The starting design was a 72-residue helical minibinder set against a YolD-like family protein from Terribacillus saccharophilus. All structures here were computed, and every verdict on binding was a prediction from the modelled interface, not a measurement.

Target sequence: MNERGSIKWTSLMLPEHIQELKRLRQRQYDVNQPVLSEDQQEEIQRKVREAYESQAPVTVEYYENKRMHSVSGTIDKVNLTMRRVEISSRTGLDYITFNKISNIMFK

Starting design: QEREEERERRRERALQQWGDFLAMFMLLFMMMREAERMAARGGPEEARRAKRRVERMYREMVRERRRARQQQ

Structure prediction before any mutation:
């Protein structure tokens, strides 16, 4: 920062303005939840059963908080009341609601 | 504006229906596995009845899904 510009920075550096800049920057990465085709749904249906039955390691892609995420591990439990899978990995347990799953990949 | 709201409502309904369908599928799969365990333990007539019931429910679920796809 040069000396000539520093006086104006105090008015631009208000905490609420900094937070708004952070929100605007984050919104550029927001996505809508992907719409799954019938073929994709059938594939997920098959893979959830297969991964749960075999305990094979998988990578699950899912939608949460306006972002796509992924986690790798095993599907240890399927909670039907909560409609979610429980995935165990080296970092811990993750819970993913059925309708937020977008892809499953076997390792 | 109203078209956008209707598209969002349709998307939410479709996501709910898909989640419910996957839950039903996994429930029937687990029930079939339990029936198979009953049969393997020498569980005779009760195990056979349980398997027939699960098979009927599965066929009905698949039939309903096939009809839902054809409405598109």
């Amino acid at each position: 920062m040069n000396e000539r510009g520093s006086i104006k920075w105090t008015s631009l550096m208000l905490p609420e303005h900094i937070q708004e800049l952070k929100r605007l920057r984050q919104r550029q990465y927001d996505v809508n939840q992907p719409v799954l085709s019938e073929d994709q749904q059938e594939e997920i249906q098959r893979k959830v059963r297969e991964a749960y039955e075999s305990q094979a390691p998988v990578t699950v892609e899912y939608y949460e908080n306006k972002r796509m995420h992924s986690v790798s591990g095993t599907i240890d439990k399927v909670n039907l009341t909560m409609r979610r899978v429980e995935i165990s990995s080296r970092t811990g347990l993750d819970y993913i609601t059925f309708n937020k799953i977008s892809n499953i990949m076997f390792k | 504006q109203e078209r956008e709201e209707e598209r969002e409502r349709r998307r939410e309904r479709a996501l709910q229906q898909w989640g419910d369908f996957l839950a039903m599928f996994m429930l029937l799969f687990m029930m079939m596995r339990e029936a198979e365990r009953m049969a393997a333990r020498g569980g005779p007539e009760e195990a056979r009845r349980a398997k027939r019931r699960v098979e009927r429910m599965y066929r009905e679920m698949v039939r309903e899904r096939r009809r839902a796809r054809q409405q598109q």

The binder's first helix made most of the contacts. W18 lay against target Q41, I44 and N99, and L22 against target Q45 and F98. Farther along, F25, M26, F29 and M30 covered a patch formed by target Q45, V48, R49, Y52, E53 and V78. From the second helix, R65 hydrogen-bonded to target Q41, and R69 formed salt bridges with target E38 and E42.

## Mutant 1

The first mutant was L15A/F21A/A23M/R33E. L15 had touched target Q33 and N99, F21 target Q45, and A23 target F98, while R33 grazed target Y52 and E53. In this variant, predicted recognition of the target improved over the start, making it the best design so far.

M23 reached target R83 as well as F98, A21 made a backbone hydrogen bond to target Q45, and R11, A14 and W18 gained contacts with target N32, V35 and L36, respectively. The smaller side chains may have let the helix settle closer, offsetting the placement of E33 beside the like-charged target E53.

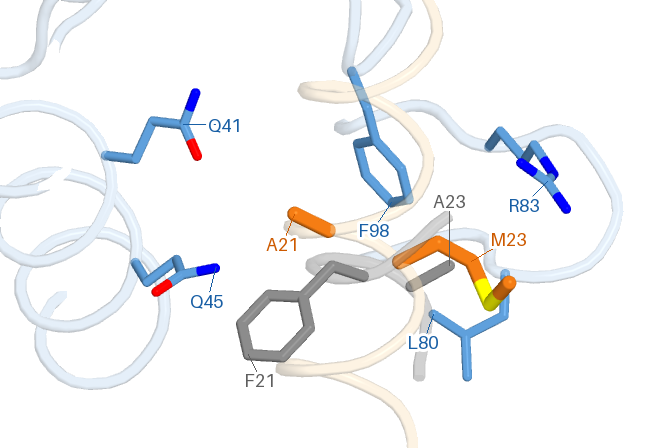
A23M and F21A near target Q41, Q45, L80, R83 and F98, with old side chains gray, new ones orange and target residues blue. Dashes in these pictures mark polar contacts in a single prediction; only those that persist from model to model count as bonds in the text.

## Mutant 2

Next came W18L/F29N/R69H. W18 had nestled among target L36, Q41, I44, Q45 and N99, hydrogen-bonding to the backbone of F98 and I101. F29 had covered target R49, Y52 and E53, and R69 paired with target D39 and E42. Owing to these replacements, the modelled complex weakened greatly.

No reliable binding arrangement emerged. Leucine lacks tryptophan's broad ring and hydrogen-bond donor, making W18L a plausible culprit, though F29N also removed a ring.

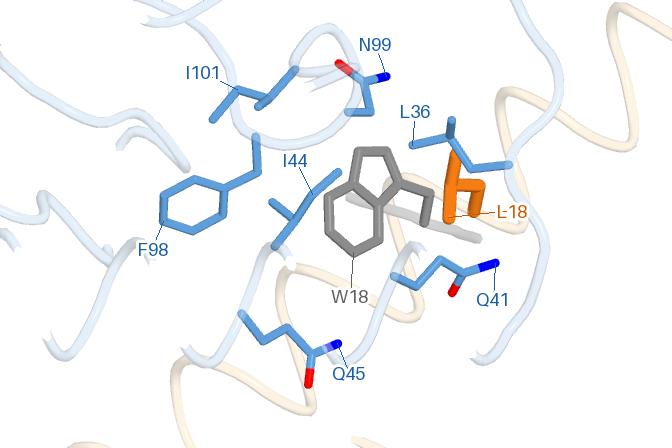
W18L among target L36, Q41, I44, Q45, F98, N99 and I101.

## Mutant 3

F25Y added a hydroxyl to a ring resting on target Q45. With it introduced, the predicted verdict for binding was essentially no change, and it was not kept.

Y25 touched and hydrogen-bonded to target R49, but M26 lost contact with target V48, so gain and loss may have cancelled.

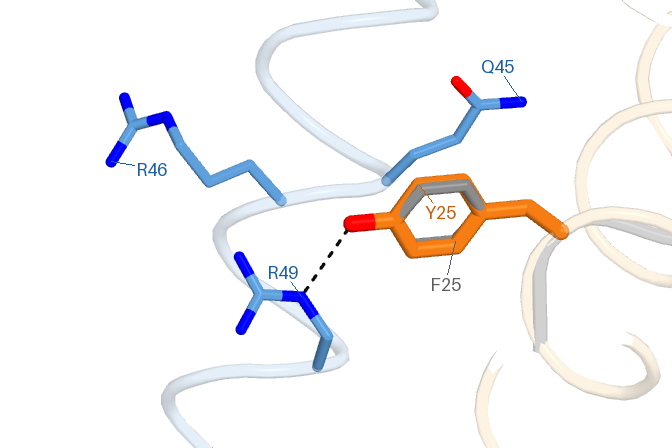
F25Y beside target Q45, R46 and R49.

## Mutant 4

In L27F/F29W/A68S/R69Q, L27 had touched target L80, F29 target R49, Y52 and E53, and R69 target E38, D39 and E42. A68 had no lasting partner. The set left the binder about as potent, by prediction, as the best design so far, which stood.

The larger rings kept the same partners, while S68 and Q69 had none. The salt bridges of R69 therefore seemed dispensable.

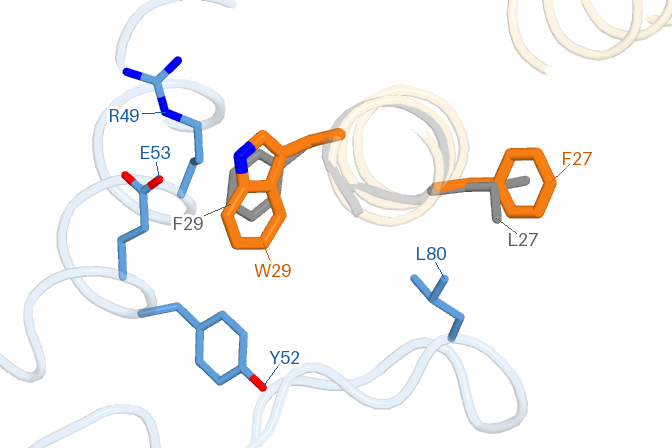
F29W and L27F with target R49, Y52, E53 and L80.

## Mutant 5

D20N/A21Y/M23G/F25Y altered the middle of the first helix. D20 had formed a salt bridge with target R83, M23 had touched target R83 and F98, and A21 and F25 both met target Q45. Predicted recognition improved, and this became the best design so far.

N20 hydrogen-bonded to target R83, as now did the backbone of G19, and Y25 again bonded to target R49. Y21 and G23 made only glancing contacts. Since F25Y alone had been neutral, the gain probably needed other replacements; perhaps removing the methionine let R83 approach the helix.

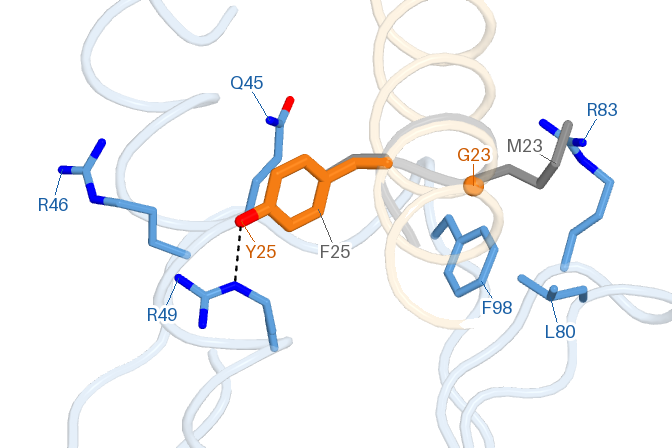
F25Y and M23G near target Q45, R46, R49, L80, R83 and F98.

## Mutant 6

R11H/A14L/E33Y/R69Y changed the interface's edges. R11 had touched target N32, A14 brushed target V35, E33 sat near target E53, and R69 paired with target E38. With these replacements the modelled complex weakened sharply.

The binder shifted, H11 and L14 both met target V35, and G19 lost its bond to target R83. Y33 had no steady partner, and Y69 leaned on target E38. Extra bulk near V35 may have displaced the helix.

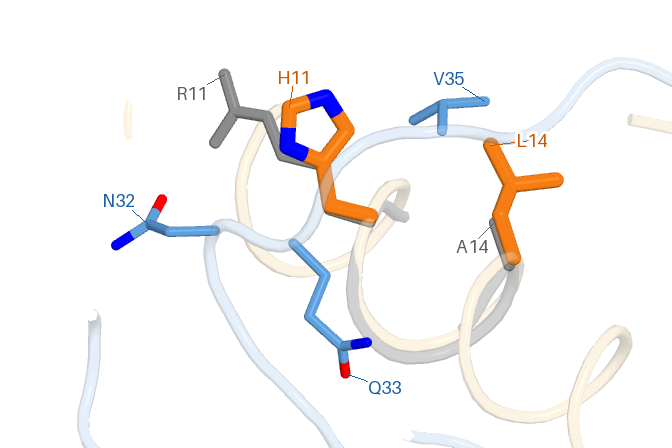
R11H and A14L near target N32, Q33 and V35, with the old binder overlaid on the new pose.

## Mutant 7

In R11Q/L22V/Y25N/M30Y, R11 had contacted target N32, L22 target Q45 and F98, Y25 target Q45 and R49, and M30 target Y52, V78 and L80. The predicted verdict was severe impairment.

The model found no convincing placement. Shortening residues 22 and 25 could have left gaps, and Y30 brought a hydroxyl to a largely nonpolar patch, but these effects could not be separated.

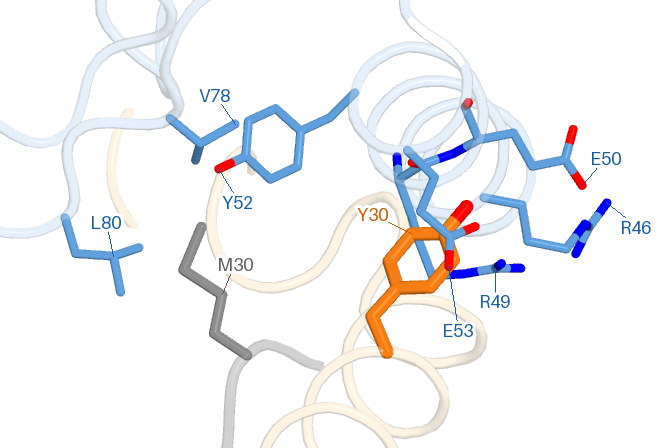
M30Y overlaid on the earlier pose, with target R46, R49, E50, Y52, E53, V78 and L80.

## Mutant 8

R11Y/W18A/G19Y/N20W involved R11, which touched target N32, the extensively packed W18, and G19 and N20, both bonded to target R83. It rendered the binder far less potent in the prediction.

Its position on the target became uncertain. Alanine presumably left the tryptophan's site empty, while two new rings may have crowded a close approach to the target.

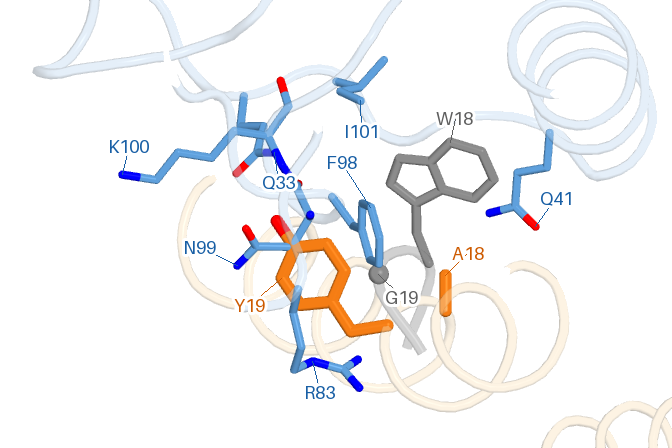
W18A and G19Y overlaid on the earlier pose, with target Q33, Q41, R83, F98, N99, K100 and I101.

## Mutant 9

Of the residues changed in R3S/M24T/M30F, only M30 had steady contacts, with target Y52, V78 and L80. Predicted recognition about equalled that of the best design so far, which stayed in place.

F30 kept those partners, suggesting that the patch accepted either a flexible nonpolar chain or a ring. S3 and T24 remained unengaged.

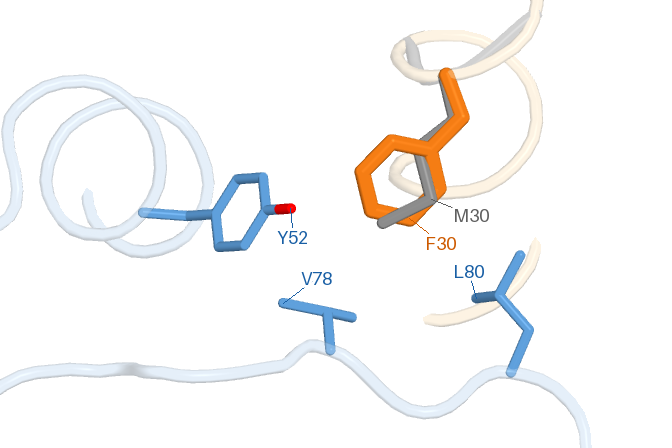
M30F against target Y52, V78 and L80.

## Mutant 10

G19W/Y25N/R65Q replaced three hydrogen-bonding residues: G19 had bonded to target R83, Y25 to target R49, and R65 to target Q41 and Q45. The computed complex weakened drastically as a result.

No dependable model of the pair was obtained. Tryptophan may not have fitted where glycine had, and Y25N again removed a contacting ring.

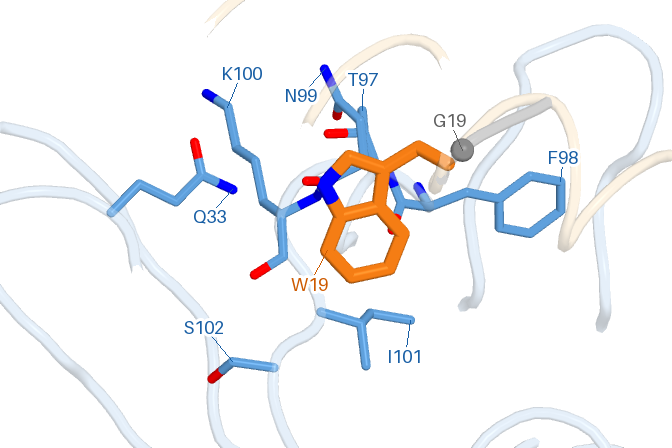
G19W overlaid on the earlier pose, with target Q33, T97, F98, N99, K100, I101 and S102.

## Mutant 11

In A15Q/G19A/N20D/M26F, A15 had skimmed target Q33 and N99, G19 and N20 had bonded to target R83, and M26 had lain against target V48, R49 and V78. The forecast for binding was a large impairment.

The binder had no clear placement. Aspartate at 20 had been tolerated earlier, so crowding from the other three, larger residues seemed more likely.

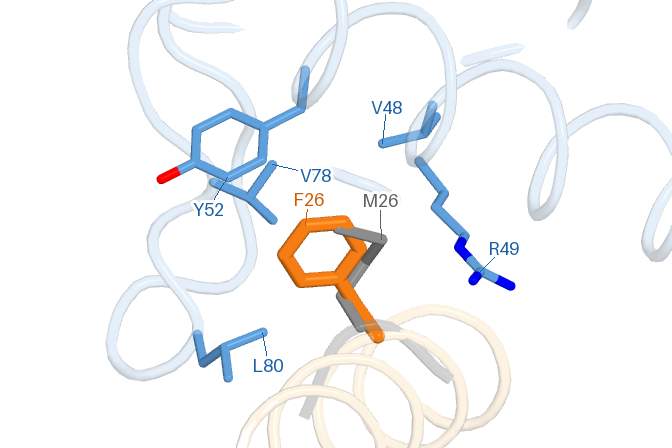
M26F near target V48, R49, Y52, V78 and L80.

## Mutant 12

L22A/M26L/L27I kept all three positions nonpolar. L22 had touched target Q45 and F98, M26 target V48, R49 and V78, and L27 target L80. These replacements made the binder much less potent in the model.

Its docking could not be trusted. Nonpolar character was apparently insufficient: alanine lacks leucine's reach, and branched leucine may not follow methionine's path.

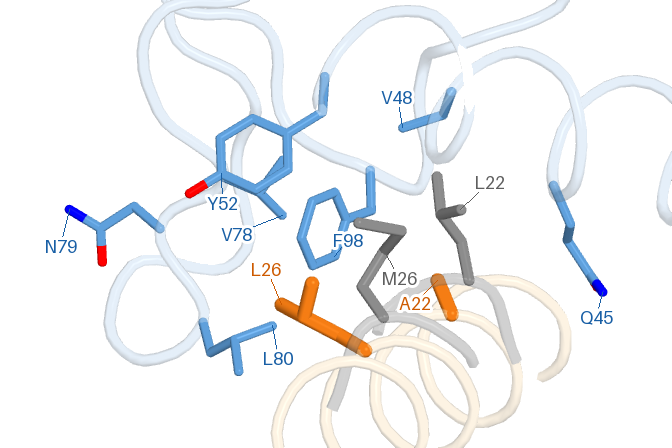
M26L and L22A overlaid on the earlier pose, with target Q45, V48, Y52, V78, N79, L80 and F98.

## Mutant 13

In L27R/M30F/P44V, L27 had rested on target L80 and M30 on target Y52, V78 and L80, while the binder's P44 had no steady target contact. This variant showed improved predicted recognition and became the best design so far.

R27 and F30 kept the old partners, and V44 stayed clear. L22 gained contact with target V48, Y25 with target R46, and R65 with target E38. M30F had been neutral in other company, so the source of the gain was unclear; replacing proline might have steadied the second helix.

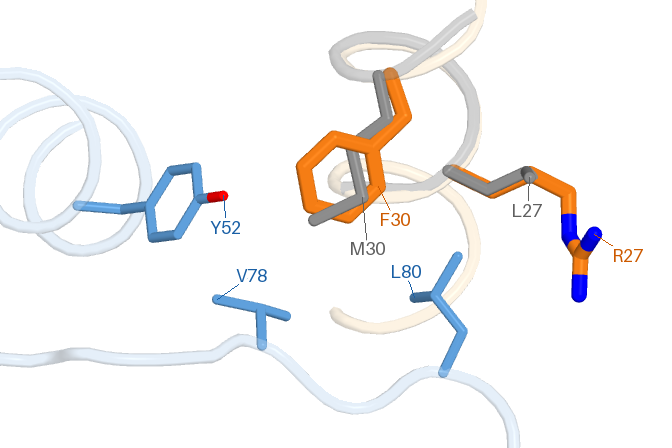
M30F and L27R against target Y52, V78 and L80.

## Mutant 14

In R11W/Y25E/M26F/R66A, R11 had bonded to target N32, Y25 had touched target Q45, R46 and R49, and M26 target V48, R49 and V78. R66 had no regular partner. Owing to this set, the predicted complex became far weaker.

No credible arrangement was found. Although glutamate might pair with the target's arginines, it lacks tyrosine's flat packing surface, and M26F again put a rigid ring in place of a flexible chain.

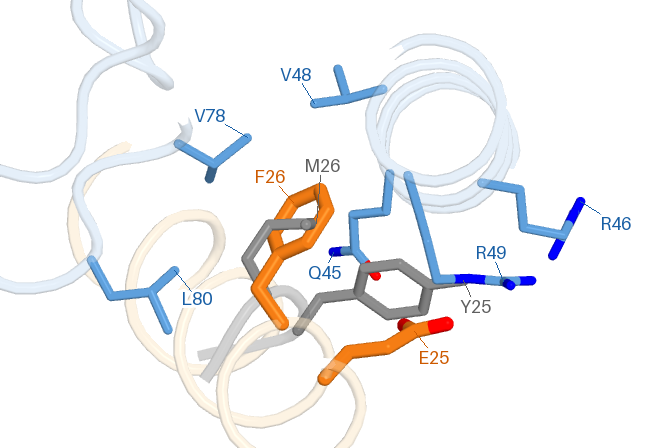
M26F and Y25E near target Q45, R46, V48, R49, V78 and L80.

## Mutant 15

Q17N shortened a residue with no lasting target contact. The predicted verdict was no appreciable change, and Q17 was retained.

N17 likewise stayed off the target, which probably explained the indifference.

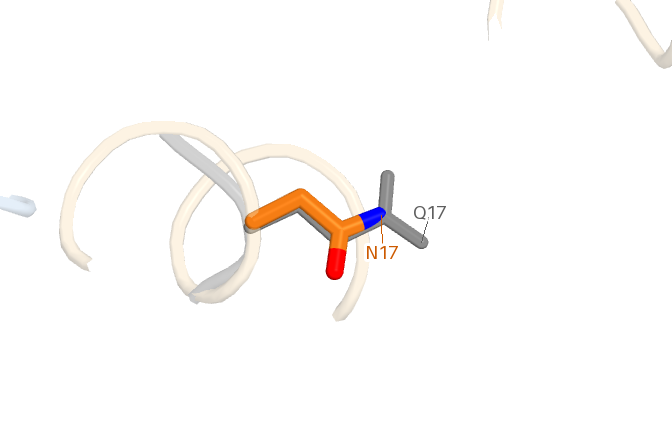
Q17N, with no target residue close enough to be drawn.

## Mutant 16

R65N replaced an arginine that had touched target E38 and hydrogen-bonded to target Q45. It rendered the binder more potent by prediction, giving a new best design so far.

N65 hydrogen-bonded to target Q41, and Y21 settled onto target Q41 and Q45, adding a backbone bond to the latter. L22 lost target V48 and Y25 lost target R46. This replacement alone earned the gain, perhaps because the shorter side chain made room for Y21.

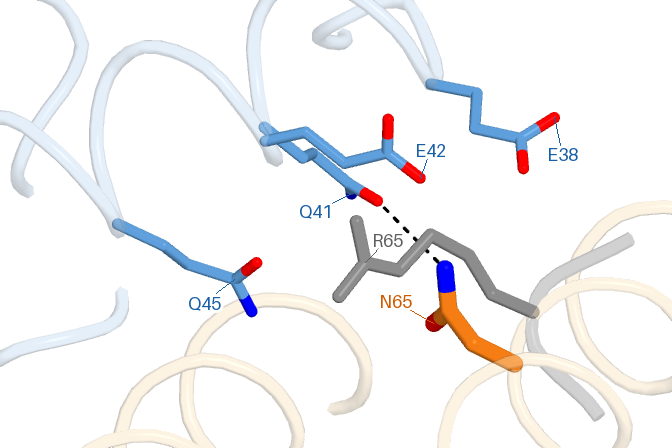
R65N near target E38, Q41, E42 and Q45.

## Mutant 17

Y25W enlarged the ring that lay on target Q45 and R49 and hydrogen-bonded to R49. In this variant, predicted recognition was far poorer than in the best design so far.

W25 kept only target Q45. W18 gained target I101 but lost Q45, and the bonds from Y21 to target Q45 and N65 to target Q41 disappeared. Since phenylalanine had served without a hydroxyl, the likely problem was bulk disturbing the neighbours.

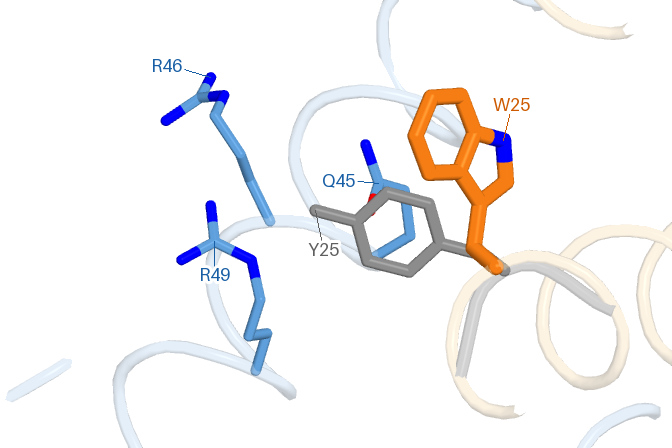
Y25W beside target Q45, R46 and R49.

## Mutant 18

In A15R/N20Q/Y25K/Q72D, A15 had grazed target Q33 and N99, N20 had bonded to target R83, Y25 had engaged target Q45 and R49, and Q72 had brushed target V35. With these replacements the modelled complex weakened greatly.

R15 bonded to the backbone of target Q33, but Q20 hardly reached target R83, K25 kept only target Q45, and D72 had no partner. W18 lost target Q45 too. New polar contacts from Y21 to target E42 and R69 to target E38 apparently could not compensate, and lysine may have been repelled by target R49.

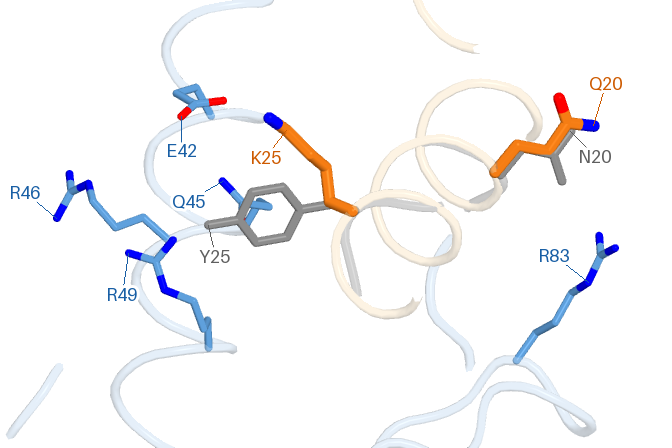
Y25K and N20Q near target E42, Q45, R46, R49 and R83.

## What the target wants

The best design overall was mutant 16, carrying L15A/D20N/F21Y/A23G/F25Y/L27R/M30F/R33E/P44V/R65N. It was predicted to bind far better than the start, with a confidently modelled interface.

Final design: QEREEERERRRERAAQQWGNYLGMYMRLFFMMEEAERMAARGGVEEARRAKRRVERMYREMVRENRRARQQQ

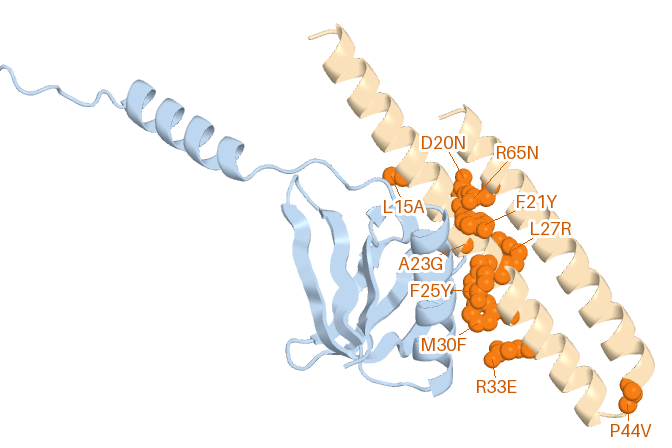
The final complex, with the target pale blue, the binder pale orange and side chains differing from the start as orange spheres.

The predictions favored one helix presenting a row of aromatic and nonpolar side chains: W18 in the site around target I44 and N99, L22 against target F98, and M26 against target V48 and V78. Every mutant that changed these or G19 fared far worse, although each carried other replacements too. Binder position 25, beside target Q45 and R49, suited tyrosine or phenylalanine. Position 29 accepted phenylalanine or tryptophan, and position 30 methionine or phenylalanine, both next to target Y52. Position 27 was more permissive.

Around that core, the predictions favored short polar residues, with N20 facing target R83 and N65 facing target Q41 alongside Y21, while the salt bridges of R69 appeared optional. They argued most directly against tryptophan at 25, and more tentatively against charged or small residues there, any side chain at 19, and shrinking or reshaping the residues at 18, 22 and 26.